The target was protein E6 of human papillomavirus 13.

Target sequence: MESANASTPAKTIDQLCKECNLSMHSLQILCVFCRKTLSTAEVYAFQYKSLYIVWRGQFPFAACACCLEIQGKINQFRHFDFAGFAVTVEEDTKQSILDVLIRCYLCHKPLCEVEKLRHILQKARFIKLNSSWKGRCFHCWSSCMENILP

Starting minibinder sequence: NGMTYEELLELEEDVERQLAKTKKRREEIKERDPEQAEYLEELIDEYHEFLKELRKRIREMKRRRRRRRR

In silico complex, binder last:
């Protein structure tokens, strides 16, 4: 194994598993927020959503589903910049809406083409949080903002 | 398990700053883009509800810190 790990630590669950010679089923990783071990389902979900590992010193962390949702609700208010329709997003990013990476701001899943088109058809706004445009996936389309803080 | 007292205070400051910016933006555009202004008004209501919950949590954490010191 080359020493790439020493200069470029793993960014994804898949990379970490390869470097440690582990399967995702056997990986034990903590949530960066609540410090609880992720379930196997949460490990697979984290990888499926293409989320990146957070390193604190030499210790890798991910995020559990509950903390991701809480962080999304918090970020909506903490980092709100602008809201706009698809035309605004395209003008701002200089990309077709179908090519822009847009995540759900509640569950963090990347939106598929149909989810993006739903915003257009139902005249729903995307929101820019910090420097990234976000929207809502089908599951989170009608979500309520109750019990935001643990 | 959750945010510390100091983290909640920092969050409150950040959210209050964003709320003030959003209110200012809503006033700047209310005549030329009333649909966007209406959207921002709804968002401002959501900000107030979030801050209400946040401040309640901060008061609870402040009481716990005082009782532990006594």
């Amino acid at each position: 194994m080359e020493s790439a790990n020493a200069s470029t630590p793993a960014k994804t669950i898949d990379q970490l598993c390869k470097e440690c010679n582990l399967s995702m089923h056997s990986l034990q990783i903590l949530c960066v927020f609540c410090r609880k071990t992720l379930s196997t389902a949460e490990v697979y979900a984290f990888q499926y959503k293409s989320l990146y590992i957070v390193w604190r010193g030499q210790f890798p962390f991910a995020a559990c589903a509950c903390c991701l949702e809480i962080q999304g609700k918090i970020n909506q208010f903490r980092h709100f910049d602008f809201a706009g329709f698809a035309v605004t997003v395209e003008e701002d990013t200089k990309q077709s809406i179908l090519d822009v990476l847009i995540r759900c701001y509640l569950c963090h899943k990347p939106l598929c083409e149909v989810e993006k088109l739903r915003h257009i058809l139902q005249k729903a706004r995307f929101i820019k949080l910090n420097s990234s445009w976000k929207g809502r996936c089908f599951h989170c389309w009608s979500s309520c903002m109750e019990n935001i803080l643990p | 398990n959750g945010m510390t007292y100091e983290e909640l205070l920092e969050l409150e400051e950040d959210v209050e700053r964003q709320l003030a910016k959003t209110k200012k933006r809503r006033e700047e555009i209310k005549e030329r883009d009333p649909e966007q202004a209406e959207y921002l008004e709804e968002l401002i209501d959501e900000y107030h509800e979030f801050l209400k919950e946040l401040r309640k949590r901060i008061r609870e954490m402040k009481r716990r810190r005082r009782r532990r010191r006594r």

All structures and binding effects described here were computed rather than measured and, however plausible, remain predictions.

## Trial 1: Tyr39Arg and Arg57Thr

Together, Tyr39Arg and Arg57Thr in the binder's second helix were predicted to weaken binding greatly. Tyr39 had rested against target Ala83 and Arg125, and Arg57 had hydrogen-bonded to the backbone of target Pro150, but the variant could not be placed reliably. An arginine near Arg125 may have been repelled, although neither replacement was tested alone. The starting design remained the incumbent, or best design so far.

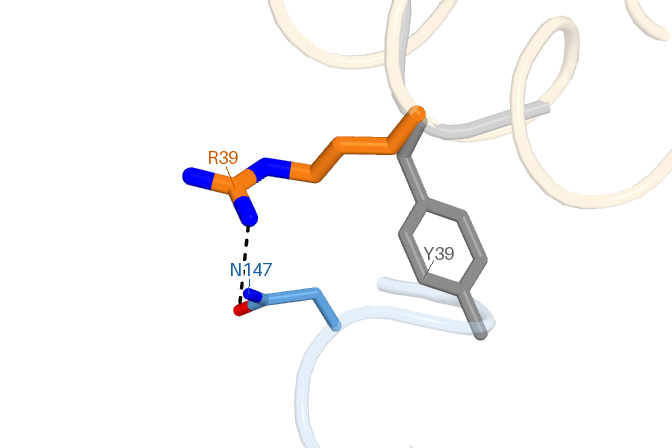
Tyr39Arg with target Asn147, the old binder overlaid on the new pose (old side chain gray, new orange, target residues blue). In every panel, a dashed line is a polar contact in that particular model; a bond that most other predictions lack is treated as absent in the text.

## Trial 2: Val15Phe and Tyr47Lys

Predicted binding was weaker with Val15Phe in the first helix and Tyr47Lys in the second, and both were dropped. Phe15 reached target Ile74 as well as Phe77, while Lys47 preserved the tyrosine's packing and backbone hydrogen bond with Phe77. However, the binder shifted, losing the packing of Leu11 and Asp14 against target Arg78 and the bond from Gln36 to target Arg125. These losses may have outweighed new contacts at its N-terminus.

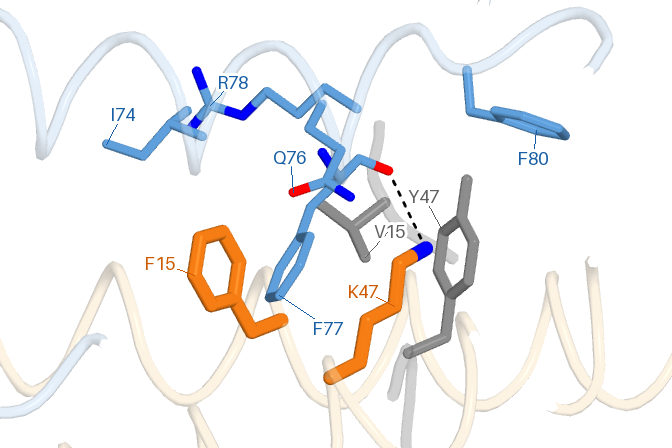
Val15Phe and Tyr47Lys with target Ile74, Phe77 and Arg78.

## Trial 3: Arg57Val

Arg57Val was predicted to strengthen binding and entered the incumbent. This second-helix position exchanged a hydrogen bond to the backbone of target Pro150 for packing against Leu149. A compact hydrophobic group probably suited that leucine better than a long, flexible, charged one.

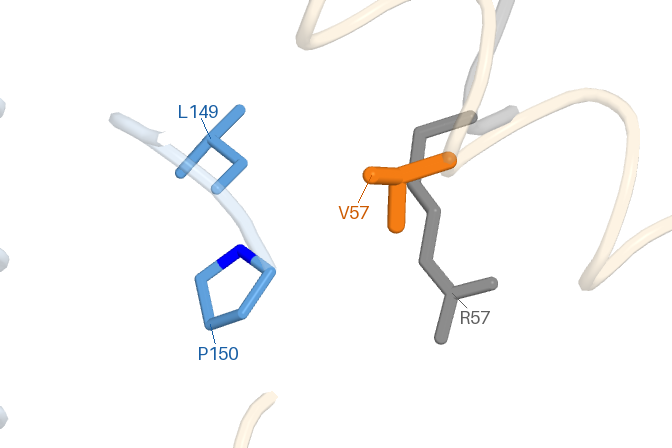
Arg57Val with target Leu149 and Pro150.

## Trial 4: Gly2His

By the model, Gly2His in the N-terminal loop made the design less likely to bind, and it was not kept. Where glycine had grazed target Phe33, histidine bonded to its backbone and lay against Cys34. The cost may have arisen elsewhere, as binder Phe50 and Val57 lost hydrophobic contact with target Ile148 and Leu149, respectively.

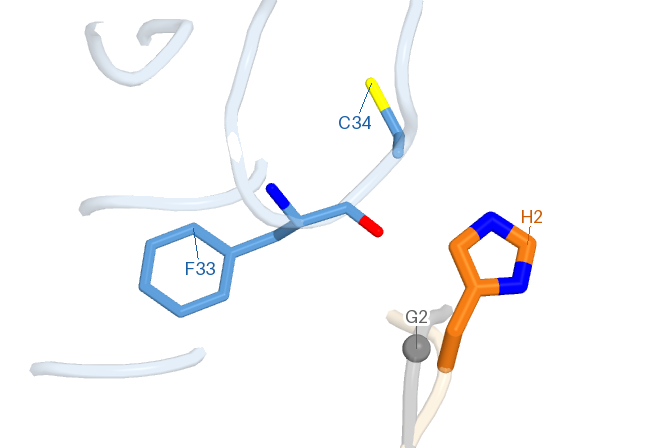
Gly2His with target Phe33 and Cys34.

## Trial 5: Glu46Ile

Glu46Ile, in the second helix, gave far weaker predicted binding and was discarded. Glutamate had hydrogen-bonded to target Gln76 and leaned on Phe77; with isoleucine, no dependable binding arrangement emerged. Isoleucine's side chain cannot form that bond, and its branched shape may also have fitted poorly.

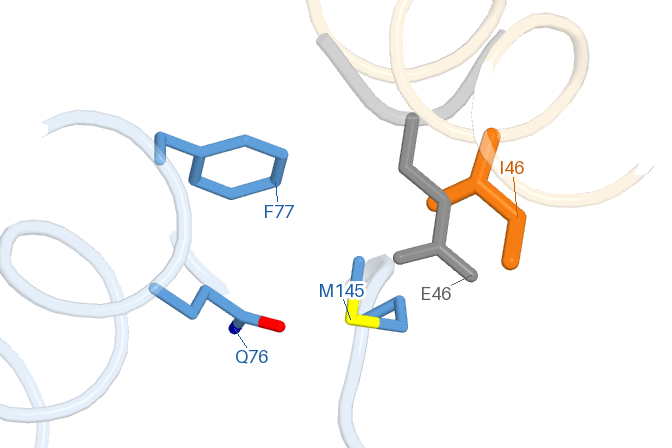
Glu46Ile with target Gln76, Phe77 and Met145.

## Trial 6: Leu43Trp

Leu43Trp, also in the second helix, left predicted binding about the same, so the incumbent stood. The larger ring kept leucine's contact with target Phe80 and added Gln76 and Ile127. Losses elsewhere, including the packing of binder Phe50 and Leu54 against target Leu149, may have offset the gain.

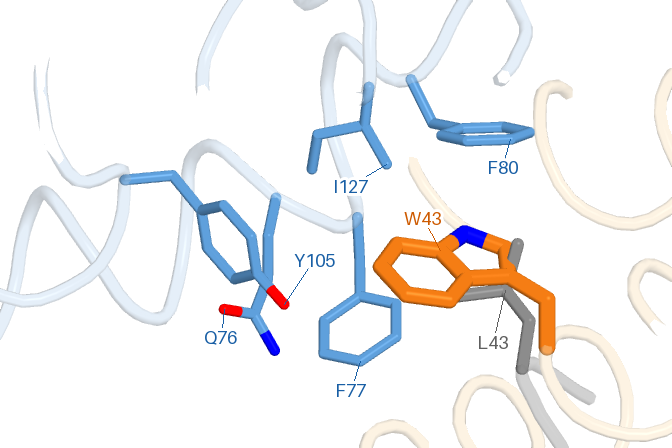
Leu43Trp with target Gln76, Phe80 and Ile127.

## Trial 7: Tyr39Phe

Tyr39Phe made no appreciable difference to predicted binding and was not retained. Both rings lay against target Ala83 and Arg125, suggesting that this packing did not require the hydroxyl group.

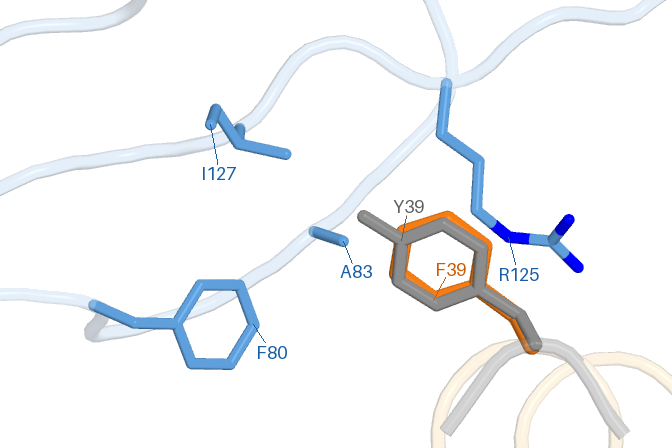
Tyr39Phe with target Phe80, Ala83, Arg125 and Ile127.

## Trial 8: Asn1Ile

Predicted binding was stronger with Asn1Ile, which joined Val57 in the incumbent. The binder's terminal asparagine had only brushed target Phe33 and Ile70, whereas isoleucine settled against Leu149. Covering this nonpolar side chain plausibly helped, as may a new contact between binder Phe50 and target Lys73.

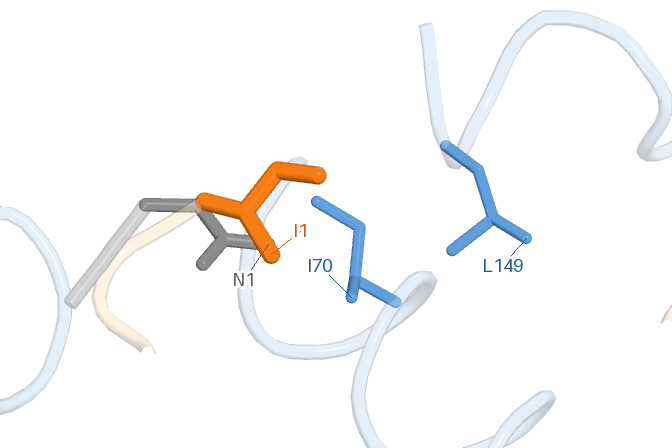
Asn1Ile with target Ile70 and Leu149.

## Trial 9: Gln18Asn and Tyr39Phe

With Gln18Asn and Tyr39Phe, the design was about as likely to bind, by the model, and neither was adopted. In the first helix, Gln18 had packed against target Arg78 and bonded to the backbone of Phe80. The shorter asparagine bonded to the backbones of Phe77, Arg78 and Phe80, apparently an even trade of packing for polar contacts. Phe39 kept the tyrosine's partners.

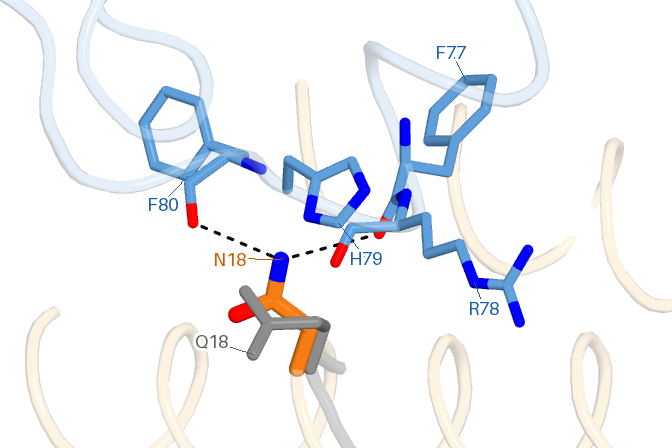
Gln18Asn with target Phe77, Arg78, His79 and Phe80.

## Trial 10: Gly2His and Val15Ile

Gly2His combined with Val15Ile was predicted to strengthen binding slightly, and both were carried forward. His2 rested on target Phe33 and Cys34, and Ile15 extended valine's contact with target Phe77 to Arg78, although binder Glu46 lost its bond to target Gln76. Gly2His alone had been unfavorable, but that was before Ile1 became its neighbor, so the gain could not be assigned to either replacement.

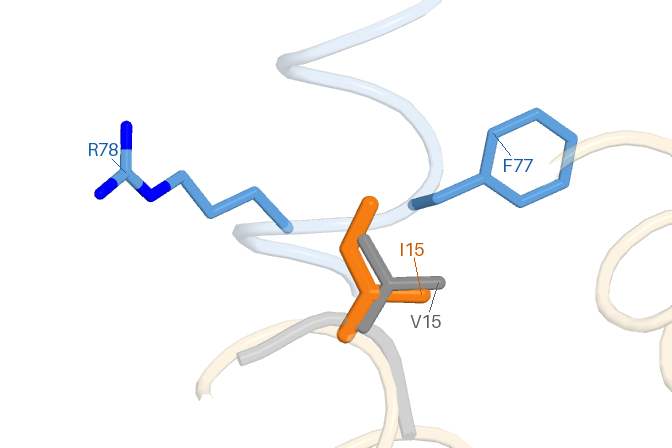
Val15Ile with target Phe77 and Arg78.

## Trial 11: Glu35Asp

Predicted binding was essentially unchanged by Glu35Asp in the second helix, and the incumbent stood. The shorter acid gave up a salt bridge to target Lys123, while its backbone bonded to Arg125. The bridge therefore seemed either minor or readily compensated.

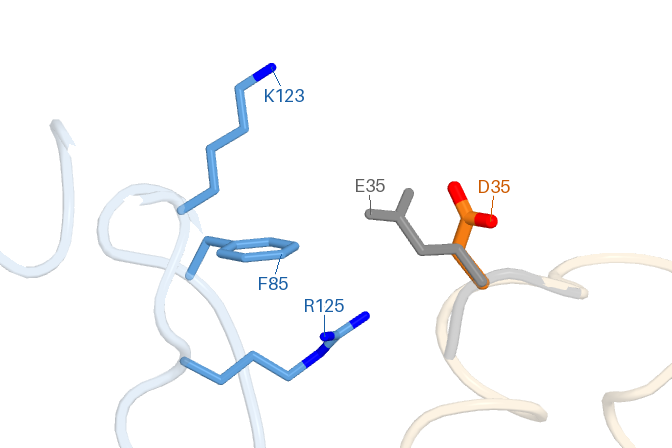
Glu35Asp with target Phe85, Lys123 and Arg125.

## Trial 12: Asp14Tyr

Asp14Tyr, in the first helix, made the design far less likely to bind, by the model, and was rejected. Tyrosine still touched target Arg78 and hydrogen-bonded to it but, being neutral, could not reproduce aspartate's salt bridge. The binder shifted, with Leu11 and Gln18 losing their packing against Arg78 and Ile15 leaving target Phe77. The charge pair may thus have held this helix in position.

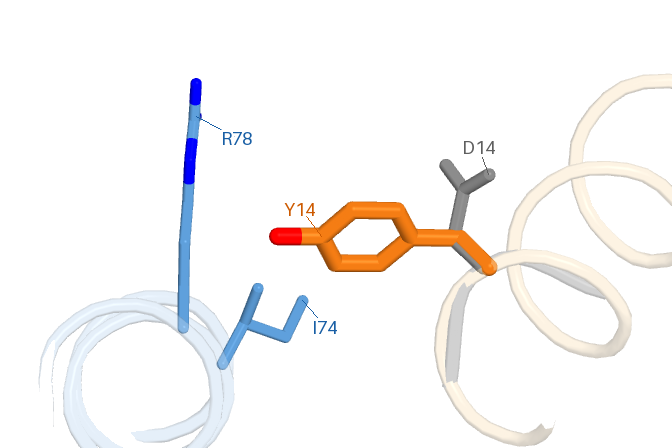
Asp14Tyr with target Ile74 and Arg78, the old binder overlaid on the new pose.

## Trial 13: Glu46Gln and Tyr47Ile

The pair Glu46Gln and Tyr47Ile was predicted to weaken binding greatly and was set aside. Both positions still contacted target Phe77, but the tyrosine's hydrogen bond to its backbone disappeared, as did the bonds from binder Gln36 to target Ala83 and Arg125. Removal of the tyrosine was a plausible cause, though its effect could not be separated from that of Glu46Gln.

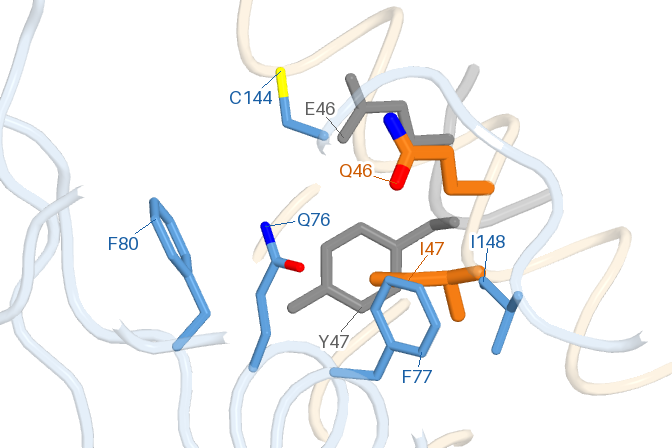
Glu46Gln and Tyr47Ile with target Gln76, Phe77 and Phe80.

## Trial 14: Gln18Asn

On its own, Gln18Asn left predicted binding level with that of the incumbent, which was retained. Glutamine's packing and backbone bond with target Arg78 gave way to bonds with the backbones of Phe77 and Phe80. Either amide appeared to suit this stretch of target backbone.

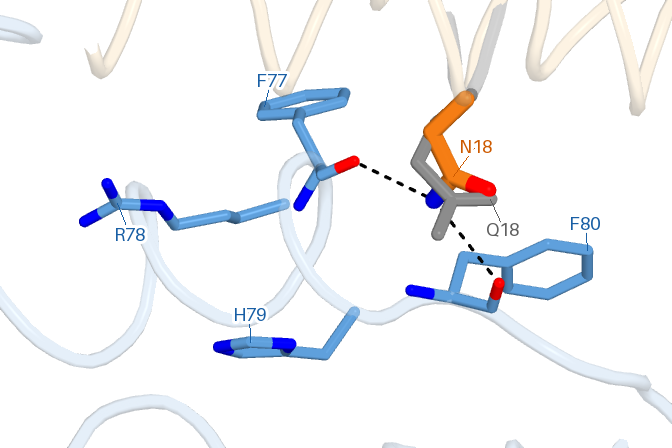
Gln18Asn with target Phe77, Arg78, His79 and Phe80.

## Trial 15: Tyr39Phe

Repeated on the current incumbent, Tyr39Phe gave slightly weaker predicted binding and was dropped. Packing against target Ala83 and Arg125 persisted, and contacts were gained elsewhere, so the contacts did not explain the small decline.

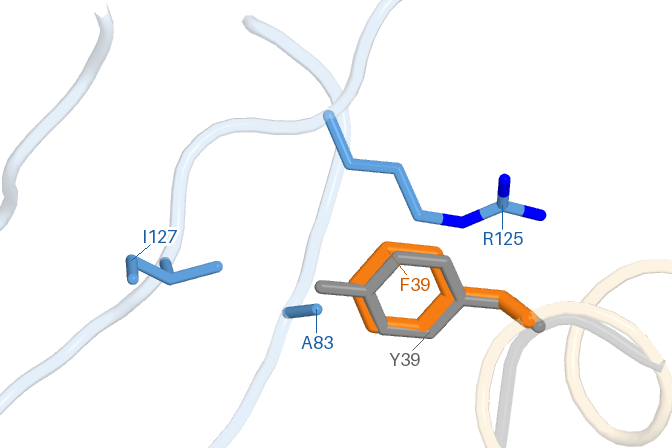
Tyr39Phe with target Ala83, Arg125 and Ile127.

## Trial 16: His2Tyr

His2Tyr was predicted to have little effect on binding and was not adopted. Tyrosine stayed against target Phe33, exchanged Cys34 for Cys67 and Ile70, and hydrogen-bonded to Gln71, while binder Glu35 lost its salt bridge to target Lys123. Broader contact from this loop apparently brought no net benefit.

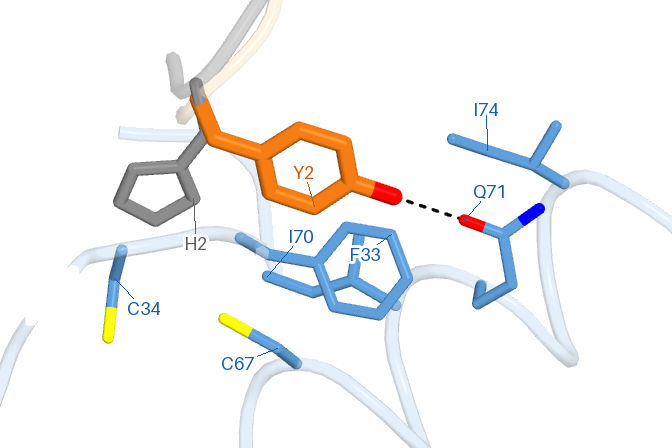
His2Tyr with target Phe33, Cys34, Cys67, Ile70 and Gln71.

## The resulting design and the target's preferences

The best design was the incumbent established in trial 10, carrying Asn1Ile, Gly2His, Val15Ile and Arg57Val. Its predicted binding was far stronger than that of the starting design, and its interface was modelled with confidence.

Final sequence: IHMTYEELLELEEDIERQLAKTKKRREEIKERDPEQAEYLEELIDEYHEFLKELRKVIREMKRRRRRRRR

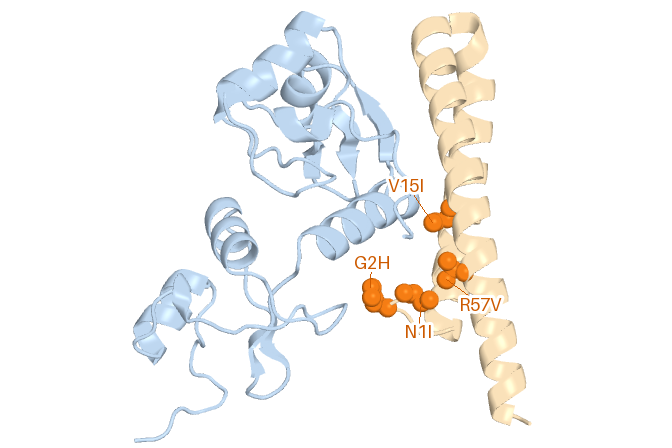
The final complex, with the target pale blue, the binder pale orange and the side chains that differ from the start as orange spheres.

The predictions favored preserving the interface around target Phe77 and Arg78. On the binder's first helix, this meant an acid at position 14 to pair with Arg78, flanked by aliphatic Leu11 and Ile15, with either amide at 18. On the second, it meant glutamate at 46 and tyrosine at 47 against target Phe77, with hydrophobic Phe50 alongside and a nonpolar residue at 43 on target Phe80. Target Ala83 and Arg125 were met by hydrogen bonds from Gln36 and an aromatic ring at 39, where tyrosine held at most a slight edge.

The clearest predicted gains came from aliphatic side chains at binder positions 57 and 1 near target Leu149, although only Val57 kept that contact in the final model. The changes to avoid were Asp14Tyr, Glu46Ile and the tested pairs that removed Tyr47 or placed arginine at 39. Larger rings at positions 2 and 43 added contacts without improving predicted binding; what the predictions favored was modest hydrophobic additions that left the central packing and the Arg78 salt bridge intact.